The target was an aryl carrier domain from Corynebacterium: MTYQQSIILHFLSDLFDDEVQPGDNFIDLGGNSITALALEEQLAQKGIQVSINEILSEPIGEWGKRDA

The starting binder was a nanobody (VHH) of 121 residues: QVQLVESGGGLVQPGGSLRLSCAASGISLDSASYGWYRQAPGKQRELVARSNYRGRLRYADSVKGRFTISRDNDKSTVYLQMNSLKPEDTAVYYCNIKTYDGGILYRLISWGQGTQVTVSS

This is the structural model for those sequences.
């Protein structure tokens, strides 16, 4: 698990007040397109580049992998 | 301003039971996350039991099968039923409630002042 992935999982676990797993999807946890836009900005403020398409459609553990 | 009032702590013998209450006047517990934490002297605060805003329950391994978290929406009150109490359960117990005013990215977090639970022979 990368440092970036651990930051994302910890942030989301606090946000949803749940133990968020890499296999979870943002929408299934209770997210939506409006909160995905806000999440994209909040992650960018932490220096984490994850597109809104990844947030809406990819399992959380897959976010940001294309830039390795 | 919302105030959390914990009660129900006290001195109890091993094997006994206590029911903790957390009065959250002015808060709807629907779509809230609520739970109980405890802190023994010289130790970090630890999760005891929690219900997230979707109703998923979590318990510390040390209390599974002995403690039950619940709520009464009409009274805006959160409970912790503690059975089969052990000396290791001795701690100050704190109520915590997160309300999601404006969505999951905006939360108001409230803590109580704590209630002492002491389990000794």
């Amino acid at each position: 698990m990368t440092y970036q992935q651990s930051i994302i999982l910890h942030f989301l676990s606090d946000l949803f007040d749940d133990e968020v797993q890499p296999g979870d999807n943002f929408i299934d946890l209770g997210g939506n397109s409006i909160t995905a836009l806000a999440l994209e900005e909040q992650l960018a403020q932490k220096g984490i580049q994850v597109s809104i398409n990844e947030i809406l459609s990819e399992p959380i553990g897959e976010w940001g992998k294309r830039d390795a | 301003q919302v105030q959390l009032v914990e009660s129900g702590g006290g001195l109890v013998q091993p094997g006994g039971s206590l029911r903790l209450s957390c009065a959250a006047s002015g808060i709807s517990l629907d779509s809230a996350s609520y739970g109980w934490y405890r802190q023994a002297p010289g130790k970090q605060r630890e999760l005891v039991a929690r219900s997230n805003y979707r109703g998923r329950l979590r318990y510390a391994d040390s209390v599974k099968g002995r403690f039950t978290i619940s709520r009464d929406n009409d009274k805006s009150t959160v409970y912790l039923q503690m059975n089969s109490l052990k000396p290791e359960d001795t701690a100050v117990y704190y109520c915590n409630i997160k309300t999601y005013d404006g969505g999951i990215l905006y939360r108001l977090i409230s803590w109580g002042q704590g209630t002492q639970v002491t389990v000794s022979s």

The site on the target combined helices and loops. The helices supplied nonpolar side chains, including Phe11, Leu15, Phe16, Ala38 and Leu39, together with Asp14 and Asp28, while the loops carried the acidic Asp17, Asp18, Glu19 and Asp24. The starting nanobody had no reliably predicted position on the target.

All structures and outcomes here were computed, and no affinity was measured. Each round was compared with the reference, meaning the best design up to that point. Residues are numbered sequentially along each chain, without an antibody numbering scheme.

## Round 1: N52G/Y53F/G102P

The nanobody carrying N52G/Y53F/G102P was predicted to bind worse than the starting design, which remained the reference. The substitutions removed an amide and a hydroxyl from CDR2 and put a proline in CDR3. Neither design could be placed reliably on the target, so contacts could not explain the difference.

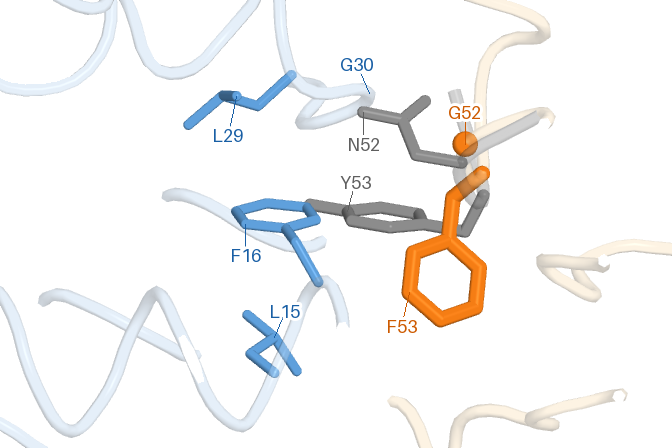
Y53F and N52G near target Leu15, Phe16, Leu29 and Gly30, with the old binder laid onto the new pose; old side chains are gray, new ones orange and target residues blue. Only one of the repeated predictions is pictured each time, with dashes for its possible hydrogen bonds; the discussion ignores those that don't recur across predictions.

## Round 2: K98Q/Y100I/I104R

With K98Q/Y100I/I104R in CDR3, predicted binding was stronger, and this variant became the reference. A defined interface appeared, in which binder Ile100 rested against target Leu15 and Phe16, a natural match of nonpolar groups. Binder Arg104 hydrogen-bonded through its backbone to target Gln42, while binder Gln98 made no consistent contact. No single substitution could be given the credit.

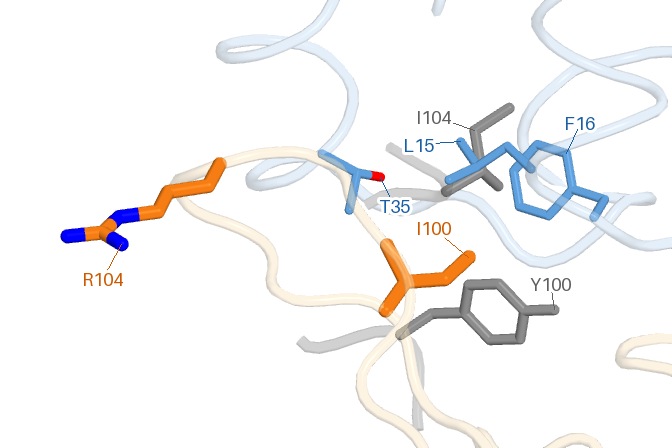
Y100I and I104R near target Leu15, Phe16 and Thr35, with the old binder laid onto the new pose.

## Round 3: Y106E

Y106E in CDR3 was expected to help and was carried forward. Both tyrosine and glutamate only grazed target Leu15, so the local contacts did not explain the gain. Elsewhere, binder Ser33 acquired a hydrogen bond to target Asp17, suggesting an indirect effect.

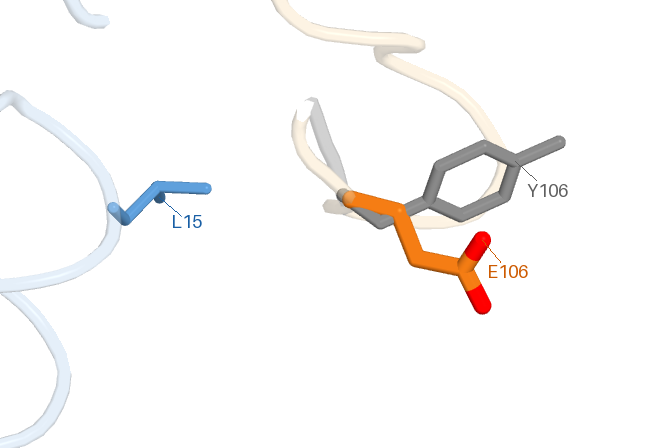
Y106E beside target Leu15.

## Round 4: L105T

L105T made predicted binding much weaker and was discarded. In the reference, Leu105 of CDR3 nestled among target Phe11, Leu15, Thr35, Ala38, Leu39 and Gln42. With threonine, no dependable complex was predicted. The shorter, more polar side chain probably could not fill this largely hydrophobic patch.

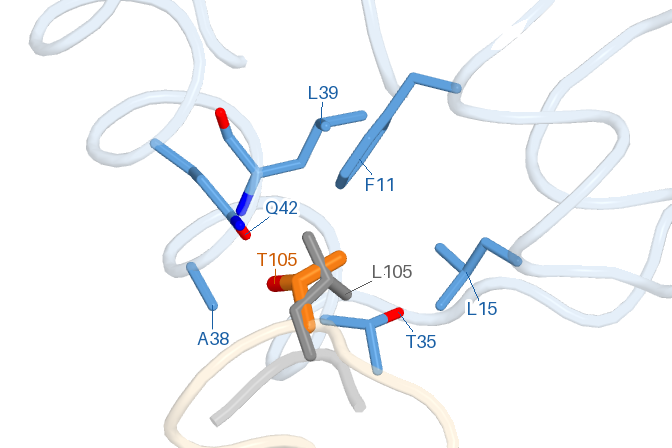
L105T among target Phe11, Leu15, Thr35, Ala38, Leu39 and Gln42.

## Round 5: Y53W

The CDR2 variant Y53W was predicted to bind worse, and tyrosine stayed. Either ring lay against target Phe16, but with tryptophan the hydrogen bond from binder Ser33 to target Asp17 disappeared. The larger ring found no new partner and may have disturbed its neighbors.

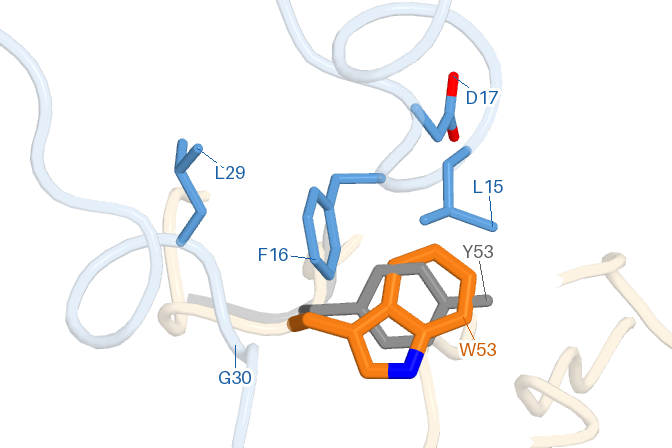
Y53W with target Leu15, Phe16, Asp17, Leu29 and Gly30.

## Round 6: N52R/R56P/G102D

N52R/R56P/G102D was expected to hurt greatly and was set aside. In the reference, binder Asn52 hydrogen-bonded to target Asp18 and the Asp17 backbone, binder Arg56 formed a salt bridge with target Asp18, and binder Gly102 skimmed target Ile34, Thr35 and Ala38. The variant could not be placed reliably. Losing the salt bridge was one plausible cause, although the substitutions were not separated.

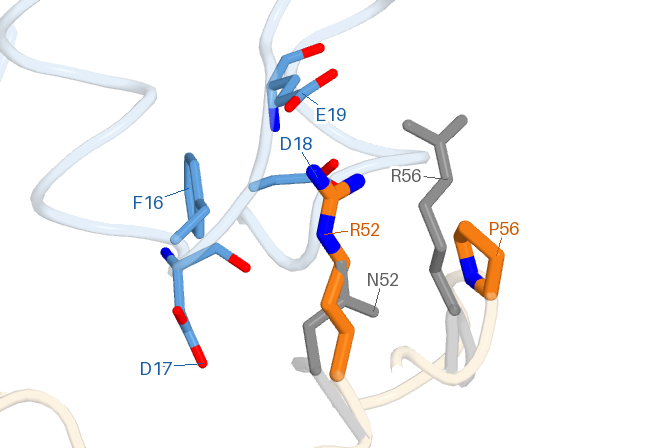
N52R and R56P near target Phe16, Asp17, Asp18 and Glu19, with the variant laid onto the earlier pose.

## Round 7: N52G

On its own, N52G was predicted to bind better and entered the reference. Glycine gave up the asparagine's hydrogen bonds to target Asp17 and Asp18, and binder Ser33 also released target Asp17. Meanwhile, binder Arg54 exchanged salt bridges with target Asp18 and Asp24 for packing against target Asp28 and Gly30 and a hydrogen bond to the Gly31 backbone. Glycine may have let CDR2 settle more favorably. The same substitution had been part of the weaker variant in round 1, showing how companions or background can hide a benefit.

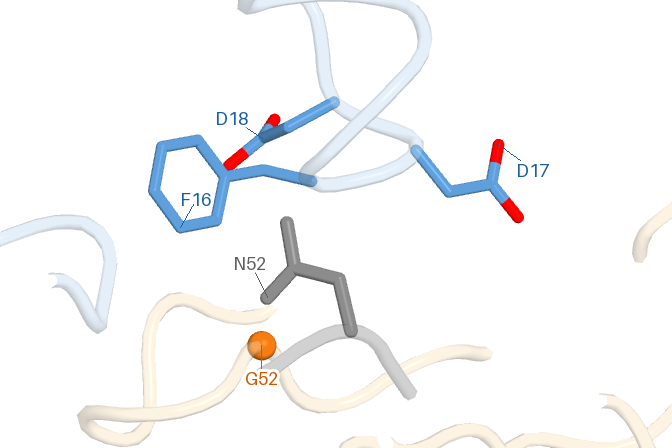
N52G beside target Phe16, Asp17 and Asp18.

## Round 8: R56Y

Predicted binding was far weaker with R56Y, so arginine was retained. Binder Arg56 had formed salt bridges with target Asp18 and Asp24 and a hydrogen bond to the Glu19 backbone, whereas tyrosine scarcely reached Asp18. Binder Arg54 returned to those aspartates at the expense of target Gly30 and Gly31, and binder Arg58 lost its bond to the target Asp17 backbone. A neutral ring apparently could not replace arginine against this acidic loop.

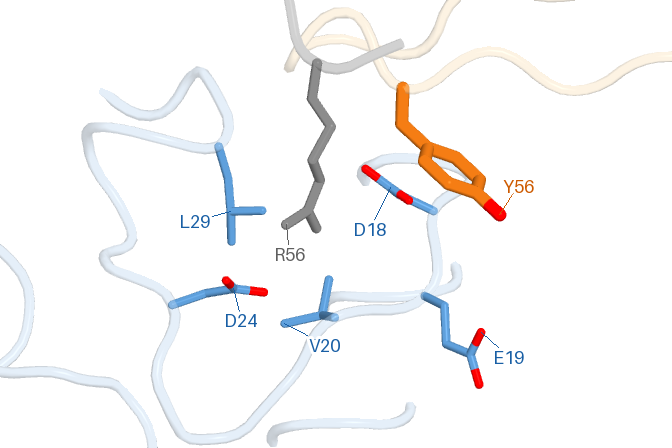
R56Y with target Asp18, Glu19, Val20, Asp24 and Leu29.

## Round 9: Y53H/R58Y/G103D

The combination Y53H/R58Y/G103D was predicted to bind far worse and was dropped. Binder Tyr53 had leaned on target Phe16 and Gly30, binder Arg58 had engaged target Asp17 and Asp18, and binder Gly103 had brushed target Ala38. No convincing complex remained. Removing a positive charge while adding a negative one probably suited the acidic site poorly.

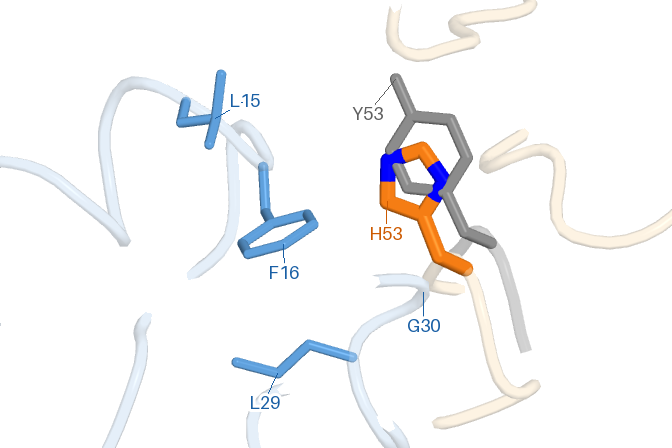
Y53H with target Leu15, Phe16, Leu29 and Gly30.

## Round 10: Y53R/L105G/R107D

Y53R/L105G/R107D weakened predicted binding sharply, and the reference stood. Binder Arg107 had made salt bridges with target Asp14 and Asp17, bonded to the Asp14 backbone and lain against Leu15, so an aspartate there would probably be repelled. The variant also lacked the binder's Tyr53 ring and Leu105 side chain, and any of these changes could have left its placement uncertain.

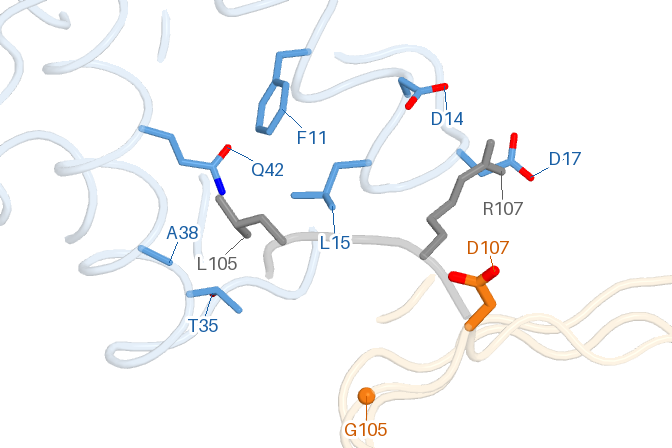
L105G and R107D near target Phe11, Asp14, Leu15, Asp17, Thr35, Ala38 and Gln42, with the variant laid onto the earlier pose.

## Round 11: D30S/G102P/G103V

D30S/G102P/G103V strengthened predicted binding, and all three substitutions were kept. Position 30 in CDR1 made no lasting contact before or after. Binder Pro102, like the glycine, only skimmed target Ile34, Thr35 and Ala38, while binder Val103 lightly touched target Gln42 as well as Ala38. These contacts explained little. A stiffer CDR3 or one less negative charge may have contributed.

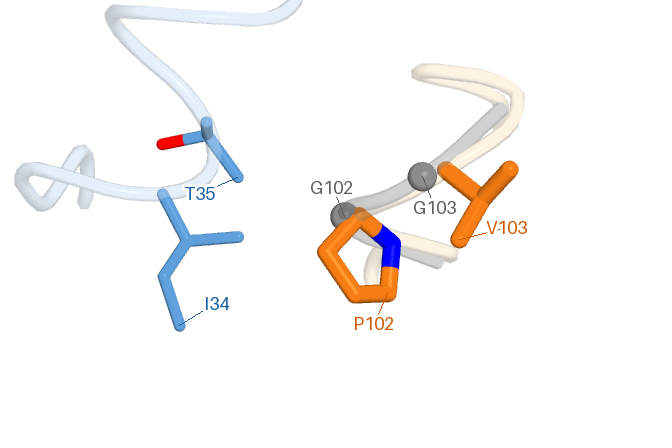
G102P and G103V beside target Ile34 and Thr35.

## Round 12: R107Y

R107Y in CDR3 was expected to hurt severely and was not adopted. Tyrosine could not reproduce the arginine's salt bridges with target Asp14 and Asp17, and the nanobody no longer had a well-defined position. This single substitution isolated position 107, as round 10 had not, and suggested that its charge pairing anchored the interface.

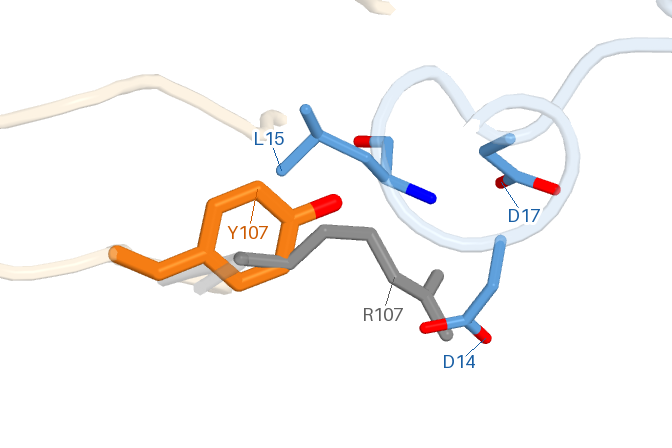
R107Y near target Asp14, Leu15 and Asp17, with the variant laid onto the earlier pose.

## Round 13: Y53V

With Y53V, the nanobody was predicted to bind much worse, leaving the reference unchanged. Valine still met target Phe16 and bonded through its backbone to target Asp18, but it lost target Gly30, and the nanobody shifted. Binder Ser33 replaced binder Tyr37 as a partner of target Asp17, and binder Arg54 left target Ile27 and Asp28. A small, branched side chain seemed unable to support the earlier arrangement.

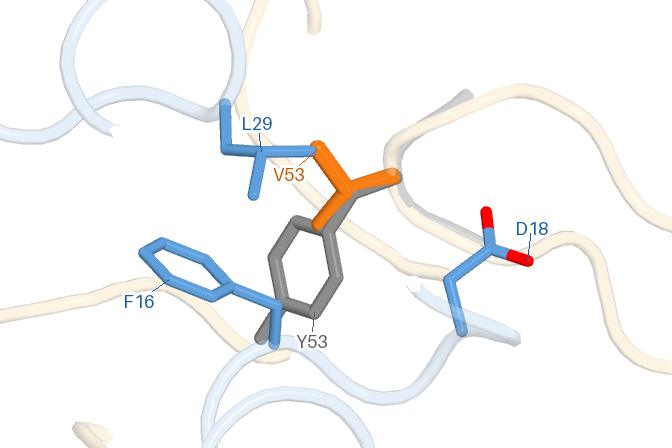
Y53V near target Phe16, Asp18 and Leu29, with the old binder laid onto the new pose.

## Round 14: R54K/R58F/I100L

Much weaker predicted binding followed R54K/R58F/I100L, which was rejected. Binder Arg54 had hydrogen-bonded to the target backbone at Ile27 and Gly31, binder Arg58 had formed a salt bridge with target Asp18, and binder Ile100 had covered target Leu15 and Phe16. The variant gave no trustworthy complex. Phenylalanine removed a charge, but the conservative changes could also have mattered, since lysine lacks arginine's broad hydrogen-bonding group and leucine branches differently from isoleucine.

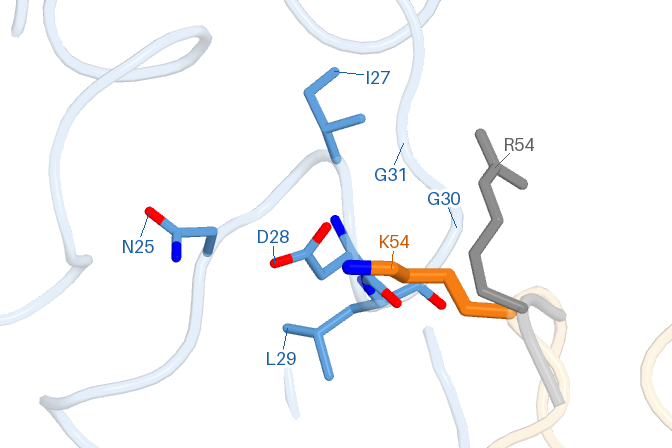
R54K near target Asn25 and Ile27 through Gly31, with the variant laid onto the earlier pose.

## Round 15: Y53F/P102T/E106I

Y53F/P102T/E106I was predicted to bind worse and was not kept. Binder Phe53 retained target Phe16 but lost target Gly30, binder Thr102 sat more closely against target Ile34 and Thr35, and binder Ile106 remained marginal to target Leu15. Elsewhere, binder Tyr37 and Arg50 released target Asp17, and binder Arg54 moved from target Ile27 to Asp18, Asp24 and Leu29. The new contacts apparently did not offset the losses.

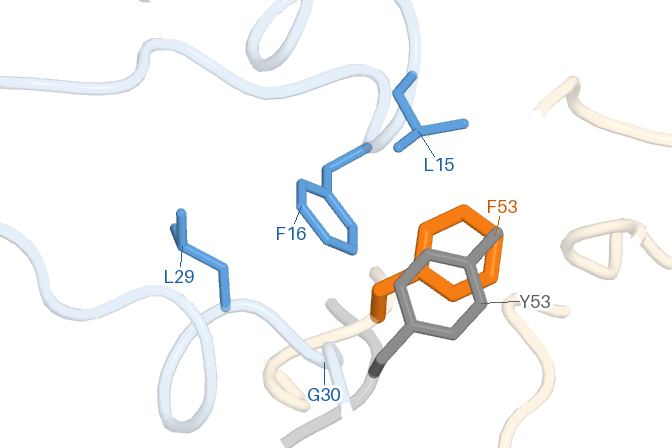
Y53F with target Leu15, Phe16, Leu29 and Gly30.

## Round 16: L105S

For L105S, predicted binding was far weaker, and leucine stayed. As with threonine, the nanobody could no longer be placed with confidence. Both results suggested that the patch around target Phe11, Leu15 and Leu39 needed more nonpolar bulk than a small hydroxyl-bearing side chain offered.

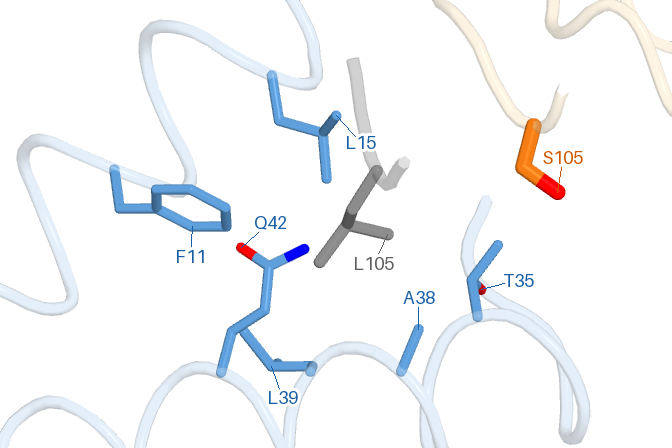
L105S among target Phe11, Leu15, Thr35, Ala38, Leu39 and Gln42.

## Round 17: R50S/Y53R/R56K

The CDR2 substitutions R50S/Y53R/R56K were expected to hurt greatly and were discarded. Binder Ser50 lost the salt bridge to target Asp17, and binder Lys56, although still positive, did not maintain those to target Asp18 and Asp24. Binder Arg53 lay against target Phe16 and bonded to its backbone, but binder Tyr37 and Arg58 lost their hydrogen bonds to target Asp17. Because net charge was unchanged, the placement and shape of the charged groups probably mattered.

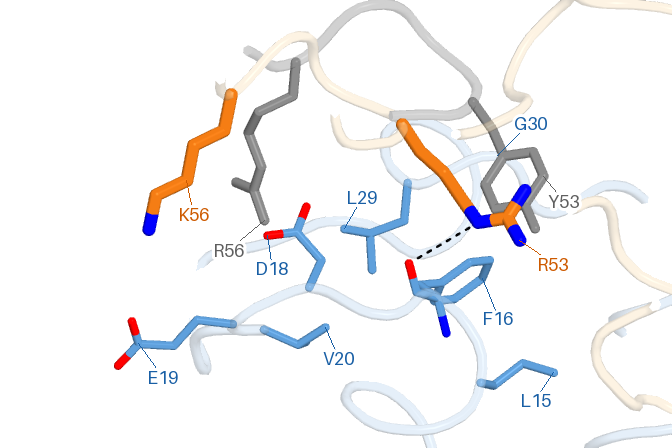
Y53R and R56K with target Leu15, Phe16, Asp18, Glu19, Val20, Leu29 and Gly30.

## Round 18: R58N/Q98N/L105Q

The variant R58N/Q98N/L105Q was predicted to bind far worse, and the reference was retained. Binder Arg58 had held target Asp17 and Asp18, and binder Gln98 by now hydrogen-bonded to target Asp17. The substitutions shortened both side chains and put a polar amide in place of binder Leu105. No reliable complex resulted, though their individual shares could not be separated.

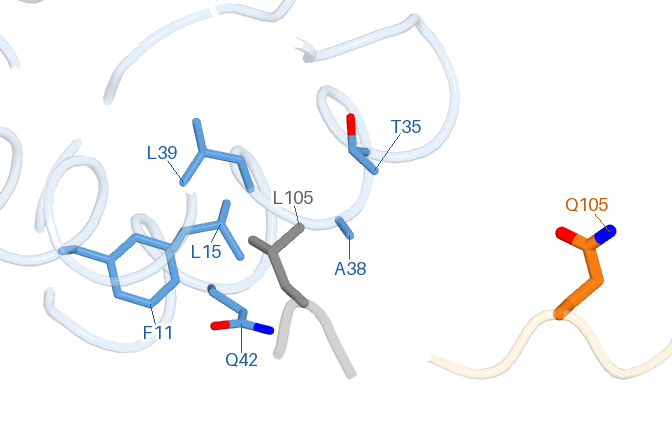
L105Q among target Phe11, Leu15, Thr35, Ala38, Leu39 and Gln42, with the variant laid onto the earlier pose.

## The resulting design

The best design came from round 11. It carried D30S/N52G/K98Q/Y100I/G102P/G103V/I104R/Y106E, had a confidently modelled interface and was predicted to bind far better than the start.

Its sequence was: QVQLVESGGGLVQPGGSLRLSCAASGISLSSASYGWYRQAPGKQRELVARSGYRGRLRYADSVKGRFTISRDNDKSTVYLQMNSLKPEDTAVYYCNIQTIDPVRLERLISWGQGTQVTVSS

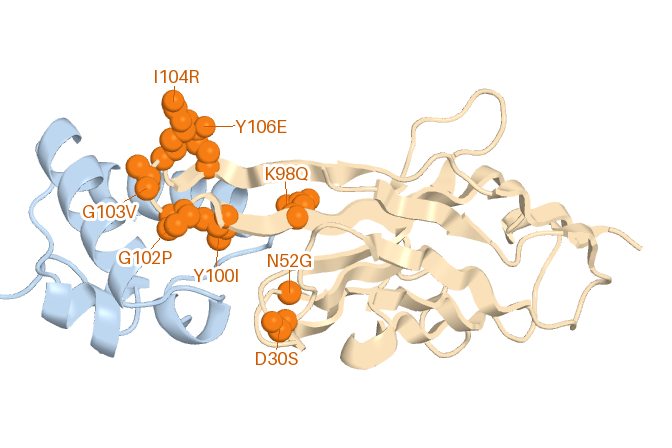
The final complex, with the target pale blue, the binder pale orange and side chains that differ from the start as orange spheres.

The predictions favored a binder that met the target's helices with nonpolar side chains and its aspartates with arginines. On the nonpolar side, binder Leu105 occupied the patch around target Phe11, Leu15 and Leu39, binder Ile100 covered target Leu15 and Phe16, and binder Tyr53 spanned target Phe16 and Gly30. Among the binder's arginines, Arg107 paired with target Asp14 and Asp17, Arg56 with target Asp18 and Asp24, Arg50 with target Asp17, and Arg58 with target Asp18. Hydrogen bonds from binder Tyr37, Arg54, Gln98 and the Arg104 backbone completed the interface.

Single substitutions gave the firmest support for binder Tyr53, Arg56, Leu105 and Arg107, and also favored Gly52 and Glu106 despite their sparse contacts. The predictions argued against small polar residues at binder position 105, tyrosine in place of arginine at 56 or 107, and either valine or tryptophan at 53. They favored keeping those anchors while varying the loop residues around them.